# Editing a minibinder against a Carnobacteriaceae methyltransferase

The target is methylated-DNA--[protein]-cysteine S-methyltransferase from Carnobacteriaceae.

Target sequence: MYYSTIFYRMHTYYIVVSEKGLVSIDISPFYVQLYQAIKCDEKTNIYVQQLMEYFTKKRTVFDVVFDLRGTPFQIEVWKALLSVPFGSTATYTDIACLINKPKSVRAVANAIGKNPILMMIPCHRILGKNGYLGGFRAGISLKIELLEHEKEKYTY

Starting minibinder: MSLKEEFRKAYKELKKLVKKTGDELYEMIVEEAEEFLKGLERGDENHAANIDFYLDQLEKLIERLKKQ

In silico complex, binder last:
């Protein structure tokens, strides 16, 4: 596995990739150490470029191949998050309904909290009822930053 | 044992193992765990909600380091 870092505002982001695709994006080096990833900017360039375009408001849709690693339920939930576009939000209940498991909202919330790929799998777009932010494992301040970033529309 | 005490135990074990490595990224993870523990001690609600996730992370790294 390979990794690179990006510094943007107050965070260092760690991007981990396999030969199959994108494995993780996080503000912790946890996945770098878990997978014993080797620093290699050449192998990560396409993901790094899209993140920089997102941060500079030149991109609102990501075009990458994911290498999702989790339980079948977790992967189902994470794929459902991809249906929530830039500048929009959904509730945890909305995601549970989308996967035809409307009685499993707590399990859905747990899976969303375990998302290994920040921003590109948009767990930050999921709110509690009445617009409550809910939790965010990378910290509430980052969730707010990403939501505020996405509410500003840019024409390019 | 409470989840908070389980986390503190895992943090101390990880810190001990990481000290032997001299690895900068592992040392950063130990610092992150220390800051998380401080948040738990303050009673931060978001920290309390995520303790299972971060405890699992520490245990996985401990397991990996013990196999090396």

Every structure and effect described here comes from computational prediction, and none has been measured.

## Y26H/R64Y

Y26H/R64Y is predicted to bind far worse than the starting design. Binder Y26, on helix 2, originally rests against target Q33. Binder R64, on helix 3, hydrogen bonds to the target's L34 backbone and to Q36, which a rigid tyrosine might struggle to reproduce. The variant has no reliable pose, and the pair cannot show which edit matters.

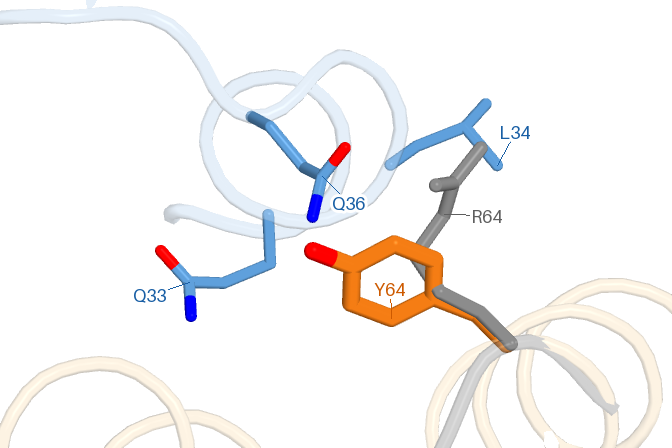
R64Y near target Q33, L34 and Q36, overlaid on the earlier pose, with the old side chain gray, the new one orange and target residues blue. Throughout, dashed lines are the polar contacts of just the one model drawn; only those that persist from model to model count as bonds in the text.

## Y26H

Y26H alone also makes predicted binding much weaker, again without a trustworthy pose. Histidine is smaller and more polar than tyrosine, so it may cover target Q33 less well. This edit could account for the previous loss, leaving the effect of R64Y unknown.

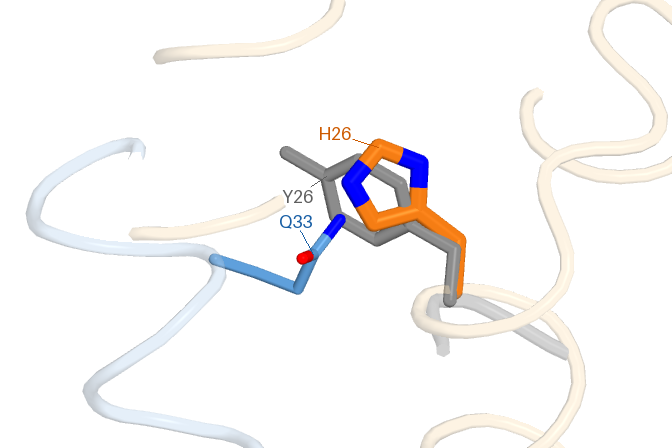
Y26H beside target Q33, overlaid on the earlier pose.

## Y54F/Q57L

The modelled interaction gets weaker with Y54F/Q57L, both on helix 3. Binder Y54 lies against target R137 and hydrogen bonds to its backbone, while binder Q57 touches target F30. The edits strip the polar groups from both side chains, a possible cause, but the new pose is too uncertain to check.

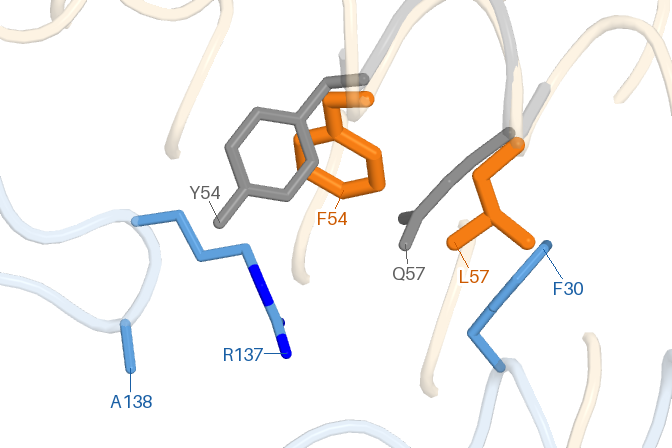
Y54F/Q57L with target F30, R137 and A138, overlaid on the earlier pose.

## D23S/E32M

D23S/E32M is predicted to diminish binding sharply. In the starting design, D23 in a binder loop hydrogen bonds to target Q33, and E32 on helix 2 does the same with target S28. Serine has less reach and methionine is a poor hydrogen bond partner, so either bond could suffer. No dependable pose emerges.

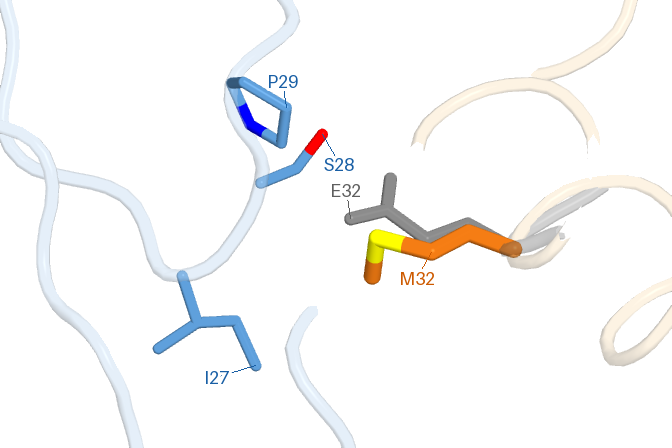
E32M near target I27, S28 and P29, overlaid on the earlier pose.

## L25K

L25K is predicted to be very harmful. Binder L25, on helix 2, nestles against target P29, V32 and Q33, a largely nonpolar patch well suited to leucine. Lysine brings a charge and lacks the branched shape, which may explain why the variant cannot be placed with confidence.

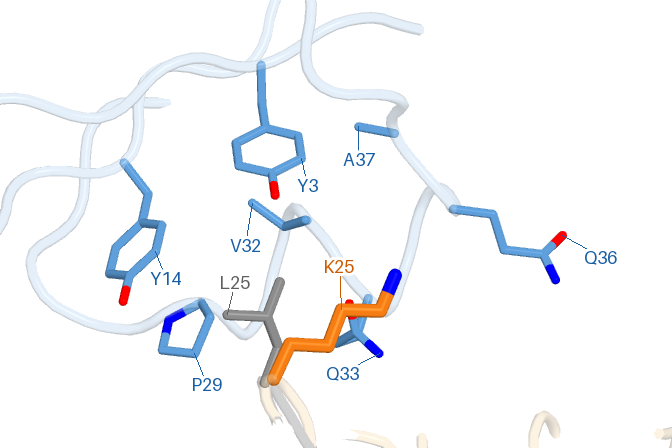
L25K among target Y3, Y14, P29, V32 and Q33, overlaid on the earlier pose.

## L25G

With L25G, predicted binding is far weaker and the pose is unreliable. Glycine leaves no side chain to meet target P29, V32 and Q33, and it may also loosen the helix. Since this edit adds no charge, losing the leucine looks like a problem in itself.

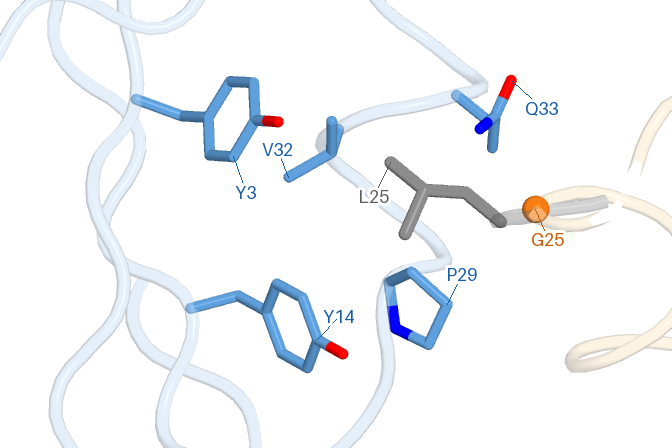
L25G with target Y3, Y14, P29, V32 and Q33.

## N50F

N50F is predicted to boost binding greatly. Binder N50, on helix 3, only grazes target F136 and R137. Phenylalanine settles against both and also reaches target G113 and G135. Glycines leave their backbone exposed, so a flat ring can lie close to them, and the gain probably comes from filling this space. The variant becomes the incumbent, the best design so far and the base for further edits.

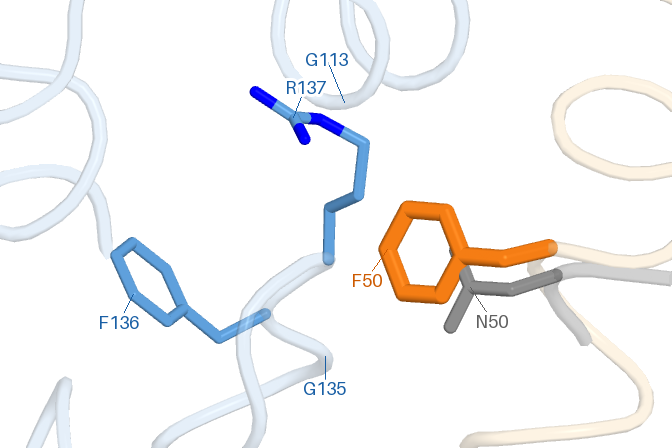
N50F against target G113, G135, F136 and R137.

## E32Q/Q57K

E32Q/Q57K is predicted to bind better than the incumbent. Binder Q32 keeps the hydrogen bond to target S28 and adds one to the target's I27 backbone, plausibly because an amide can donate where a carboxylate only accepts. Binder K57 still touches target F30 and extends to Y31 and L34.

Elsewhere, binder M28 meets target P29, binder Y54 meets target F30, and binder L61 meets target L34. Neither edit can be credited separately, and both are carried forward.

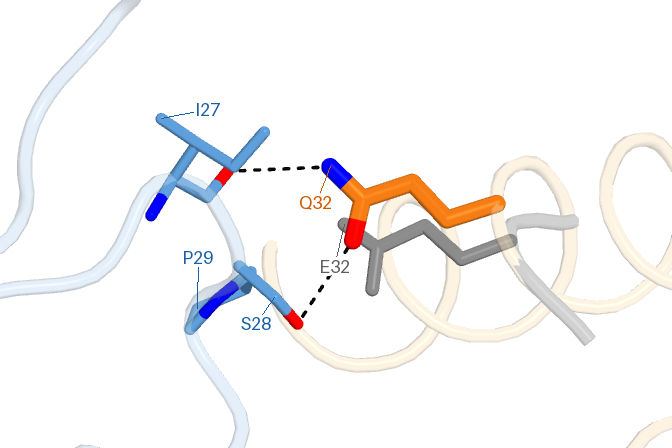
E32Q beside target I27, S28 and P29.

## L25A

The modelled interaction gets much weaker with L25A, and no convincing pose is found. Alanine is uncharged and favors helices, so charge and helix disruption cannot be the whole story at this position. The simplest reading of all three substitutions is that target P29, V32 and Q33 need leucine's nonpolar bulk.

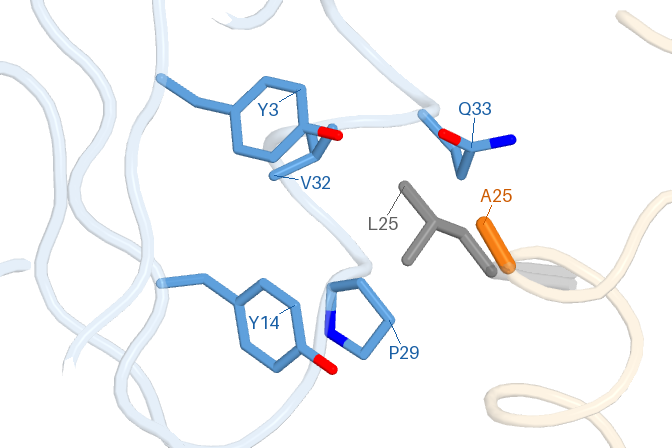
L25A near target Y3, Y14, P29, V32 and Q33, overlaid on the earlier pose.

## F53I

F53I is predicted to bind worse. Binder F53, on helix 3, lies against target K114 and R137, whereas isoleucine touches K114 and G113 and gives up R137. Binder I29 and Y54 lose target F30, and binder F50 loses target G113. Binder K57 forms a salt bridge with target D26 but also approaches the positive R137 of the target. The ring may help position its neighbors in this design.

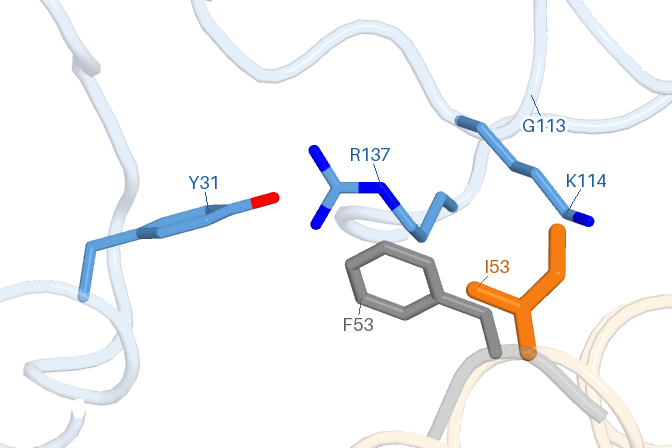
F53I with target Y31, G113, K114 and R137.

## Y26N/Q32E

Predicted binding is much weaker for Y26N/Q32E. Binder N26 stays against target Q33 and even hydrogen bonds to it. Restoring binder E32 keeps the bond to target S28 but drops the one to the I27 backbone. Binder L25 also loses target V32, and binder L61 loses target L34. Either edit could be responsible, and the new bond evidently does not compensate.

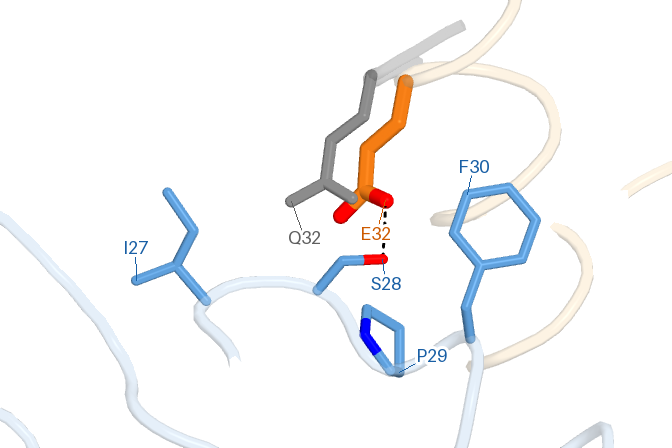
Q32E beside target I27, S28, P29 and F30.

## N46I/R64Y

N46I/R64Y is predicted to be very harmful. Binder N46, on helix 3, hydrogen bonds to the target's F136 backbone and touches I140, and an isoleucine side chain cannot make that bond. The other edit disturbs binder R64, with its bonds to target L34 and Q36. Polar anchors at both ends of the helix may be lost, though the pose is too uncertain to tell.

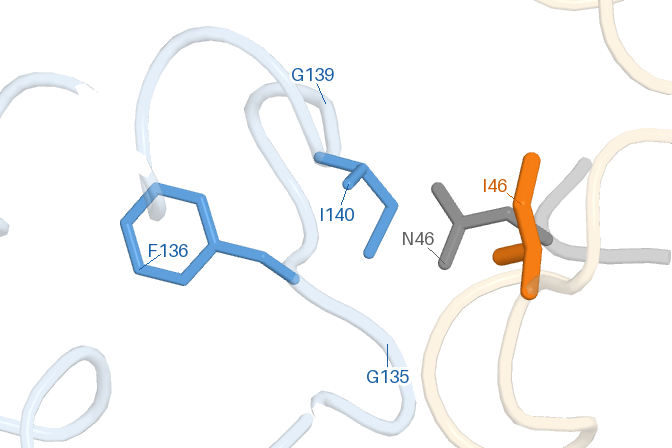
N46I near target G135, F136, G139 and I140.

## F50I

F50I is predicted to diminish binding severely and yields no credible pose. Isoleucine is hydrophobic too, but it is shorter and branches close to the backbone. It probably cannot spread across target G113, G135, F136 and R137 as the ring does, which suggests that shape matters here.

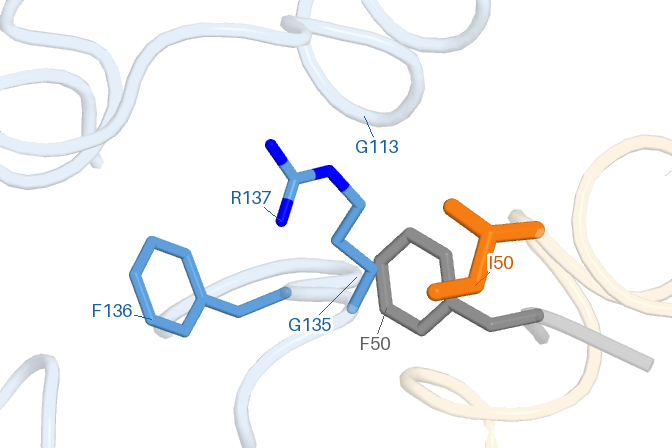
F50I with target G113, G135, F136 and R137.

## F53N/K60N

F53N/K60N is predicted to bind far worse, with no well-defined pose. A small polar residue replaces the binder ring lying against target K114 and R137. Binder K60, also on helix 3, only skims target L34 beforehand. That makes position 53 the likelier cause, although the pair cannot establish it.

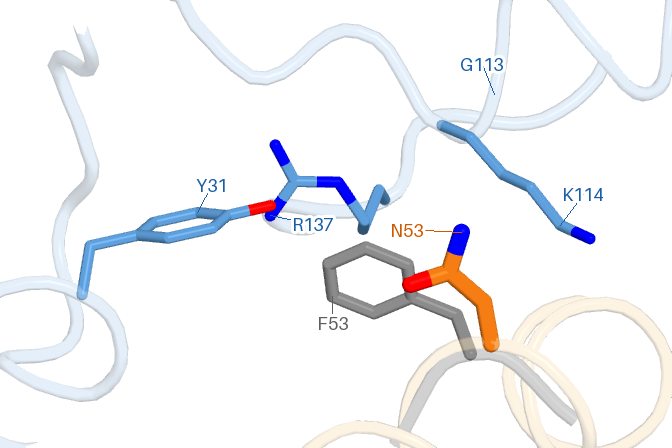
F53N near target Y31, G113, K114 and R137, overlaid on the earlier pose.

## F53H

The modelled interaction gets weaker with F53H. Histidine keeps contact with target K114 and R137, but binder Y54 loses target F30 and R137, including its backbone hydrogen bond. As with F53I, binder K57 pairs with target D26 while nearing the target's like-charged R137. Both results suggest that position 53 acts partly through its neighbors.

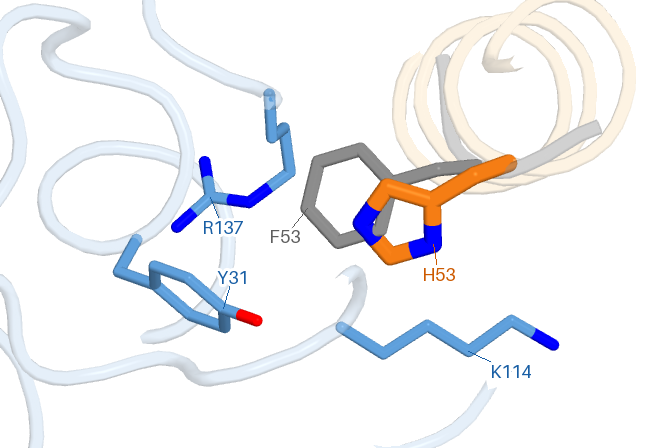
F53H beside target Y31, K114 and R137.

## Y26I/K60I

With Y26I/K60I, predicted binding is weaker. Binder I26 still touches target Q33, binder I60 reaches target F30, and binder R64 gains a bond to the target's Q33 backbone and contact with L34. However, binder L25 and I29 both lose target Q33, and binder Y54 loses target F30. Looser packing around helix 2 may outweigh the gains, but neither edit is isolated.

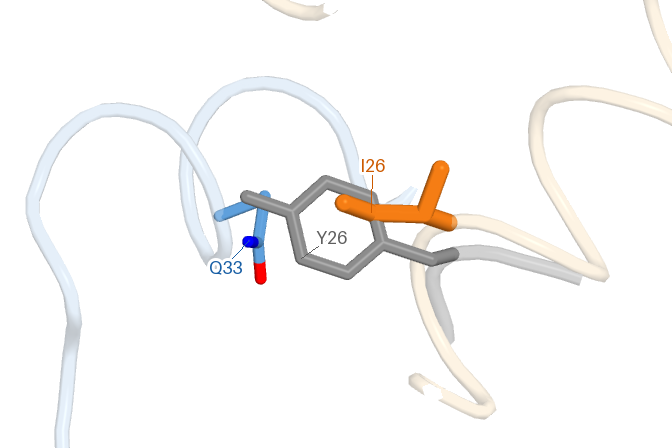
Y26I beside target Q33.

## F53I/Y54E

F53I/Y54E is predicted to bind better and becomes the incumbent. Binder I53 keeps target K114 but not R137. Binder E54 only brushes target R137, giving up tyrosine's backbone bond and its contact with target F30. Binder K57 loses target Y31 and moves near the positive R137.

These contacts do not explain the gain. One possibility is that glutamate offsets the positive charge of binder K57 and target R137. F53I alone is predicted to hurt the same parent design, so Y54E makes the difference alongside I53, although it is never tested by itself.

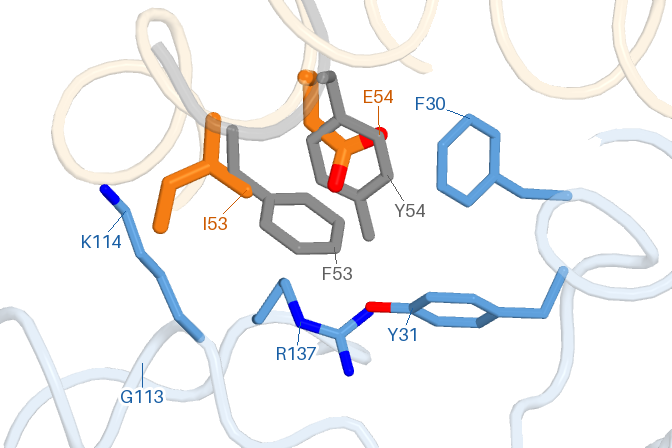
F53I/Y54E with target F30, Y31, G113, K114 and R137.

## Y26D/E54Q

Y26D/E54Q makes predicted binding far weaker. The binder's new D26 touches and hydrogen bonds to target Q33, while binder Q54 remains at the fringe of target R137, now uncharged. Binder M28 gains target Y14 and binder K60 gains target F30, but binder L25 loses target V32. Binder R64 shifts its backbone bond from target L34 to Q33. Losing the ring, the charge at 54, or both could explain the result.

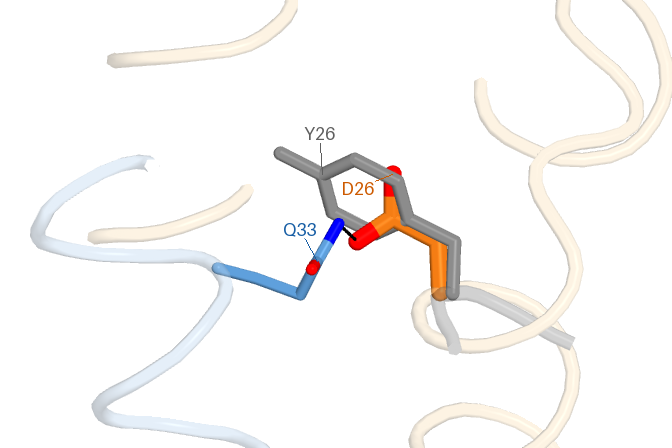
Y26D beside target Q33.

## Y26P/F50W

Y26P/F50W is predicted to bind much worse. Binder W50 covers target G113, G135, F136 and R137 and hydrogen bonds to the F136 backbone. Binder P26 still touches target Q33, but proline can distort a helix. Nearby, binder D23 loses its bond to target Q33 and binder M28 loses target P29, while on helix 3 binder N46 loses target I140. With proline present, tryptophan's own effect remains unknown.

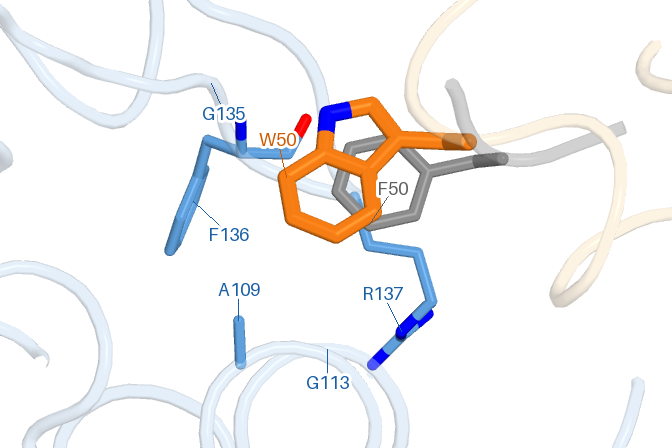
F50W with target A109, G113, G135, F136 and R137.

## The final design and what the target favors

The best design overall carries E32Q/N50F/F53I/Y54E/Q57K. It has a confidently modelled interface and is predicted to bind far better than the starting design.

Final sequence: MSLKEEFRKAYKELKKLVKKTGDELYEMIVEQAEEFLKGLERGDENHAAFIDIELDKLEKLIERLKKQ

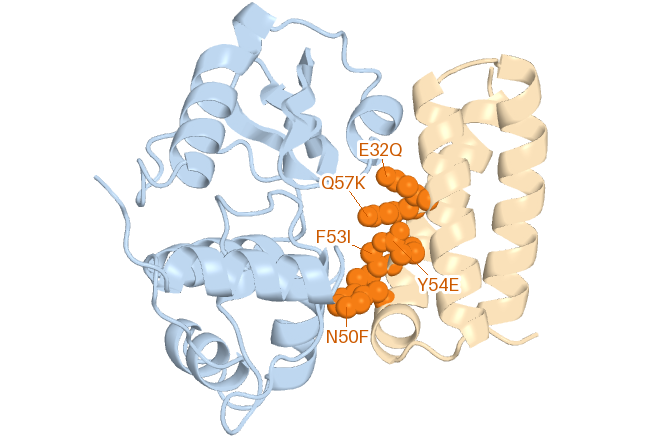
The final complex, with the target pale blue, the binder pale orange and the side chains that differ from the start as orange spheres.

The clearest predicted preferences are for leucine at binder position 25, against target P29, V32 and Q33, and phenylalanine at 50, across target G135, F136 and R137. Tyrosine is favored at 26, beside target Q33. Every variant replacing it is predicted to bind worse, even those with a new hydrogen bond, although only histidine is tested alone. Binder M28, I29 and L61 add nonpolar contact around target P29, F30 and Q33.

The predictions also favor keeping polar partners around this core: binder D23 for target Q33, binder Q32 for target I27 and S28, binder N46 for the target's F136 backbone, and binder R64 for target L34 and Q36. That evidence comes from paired edits, so it is less certain for each residue.

Binder positions 53, 54 and 57 are best considered together. In the final model, I53 rests against target K114, E54 sits near target R137, and K57 touches target F30 and forms a salt bridge with target D26. The predictions argue against replacing F53 while Y54 remains, putting a small or charged residue at 25, trading the ring at 50 for isoleucine, or assuming that an extra hydrogen bond will make up for lost packing.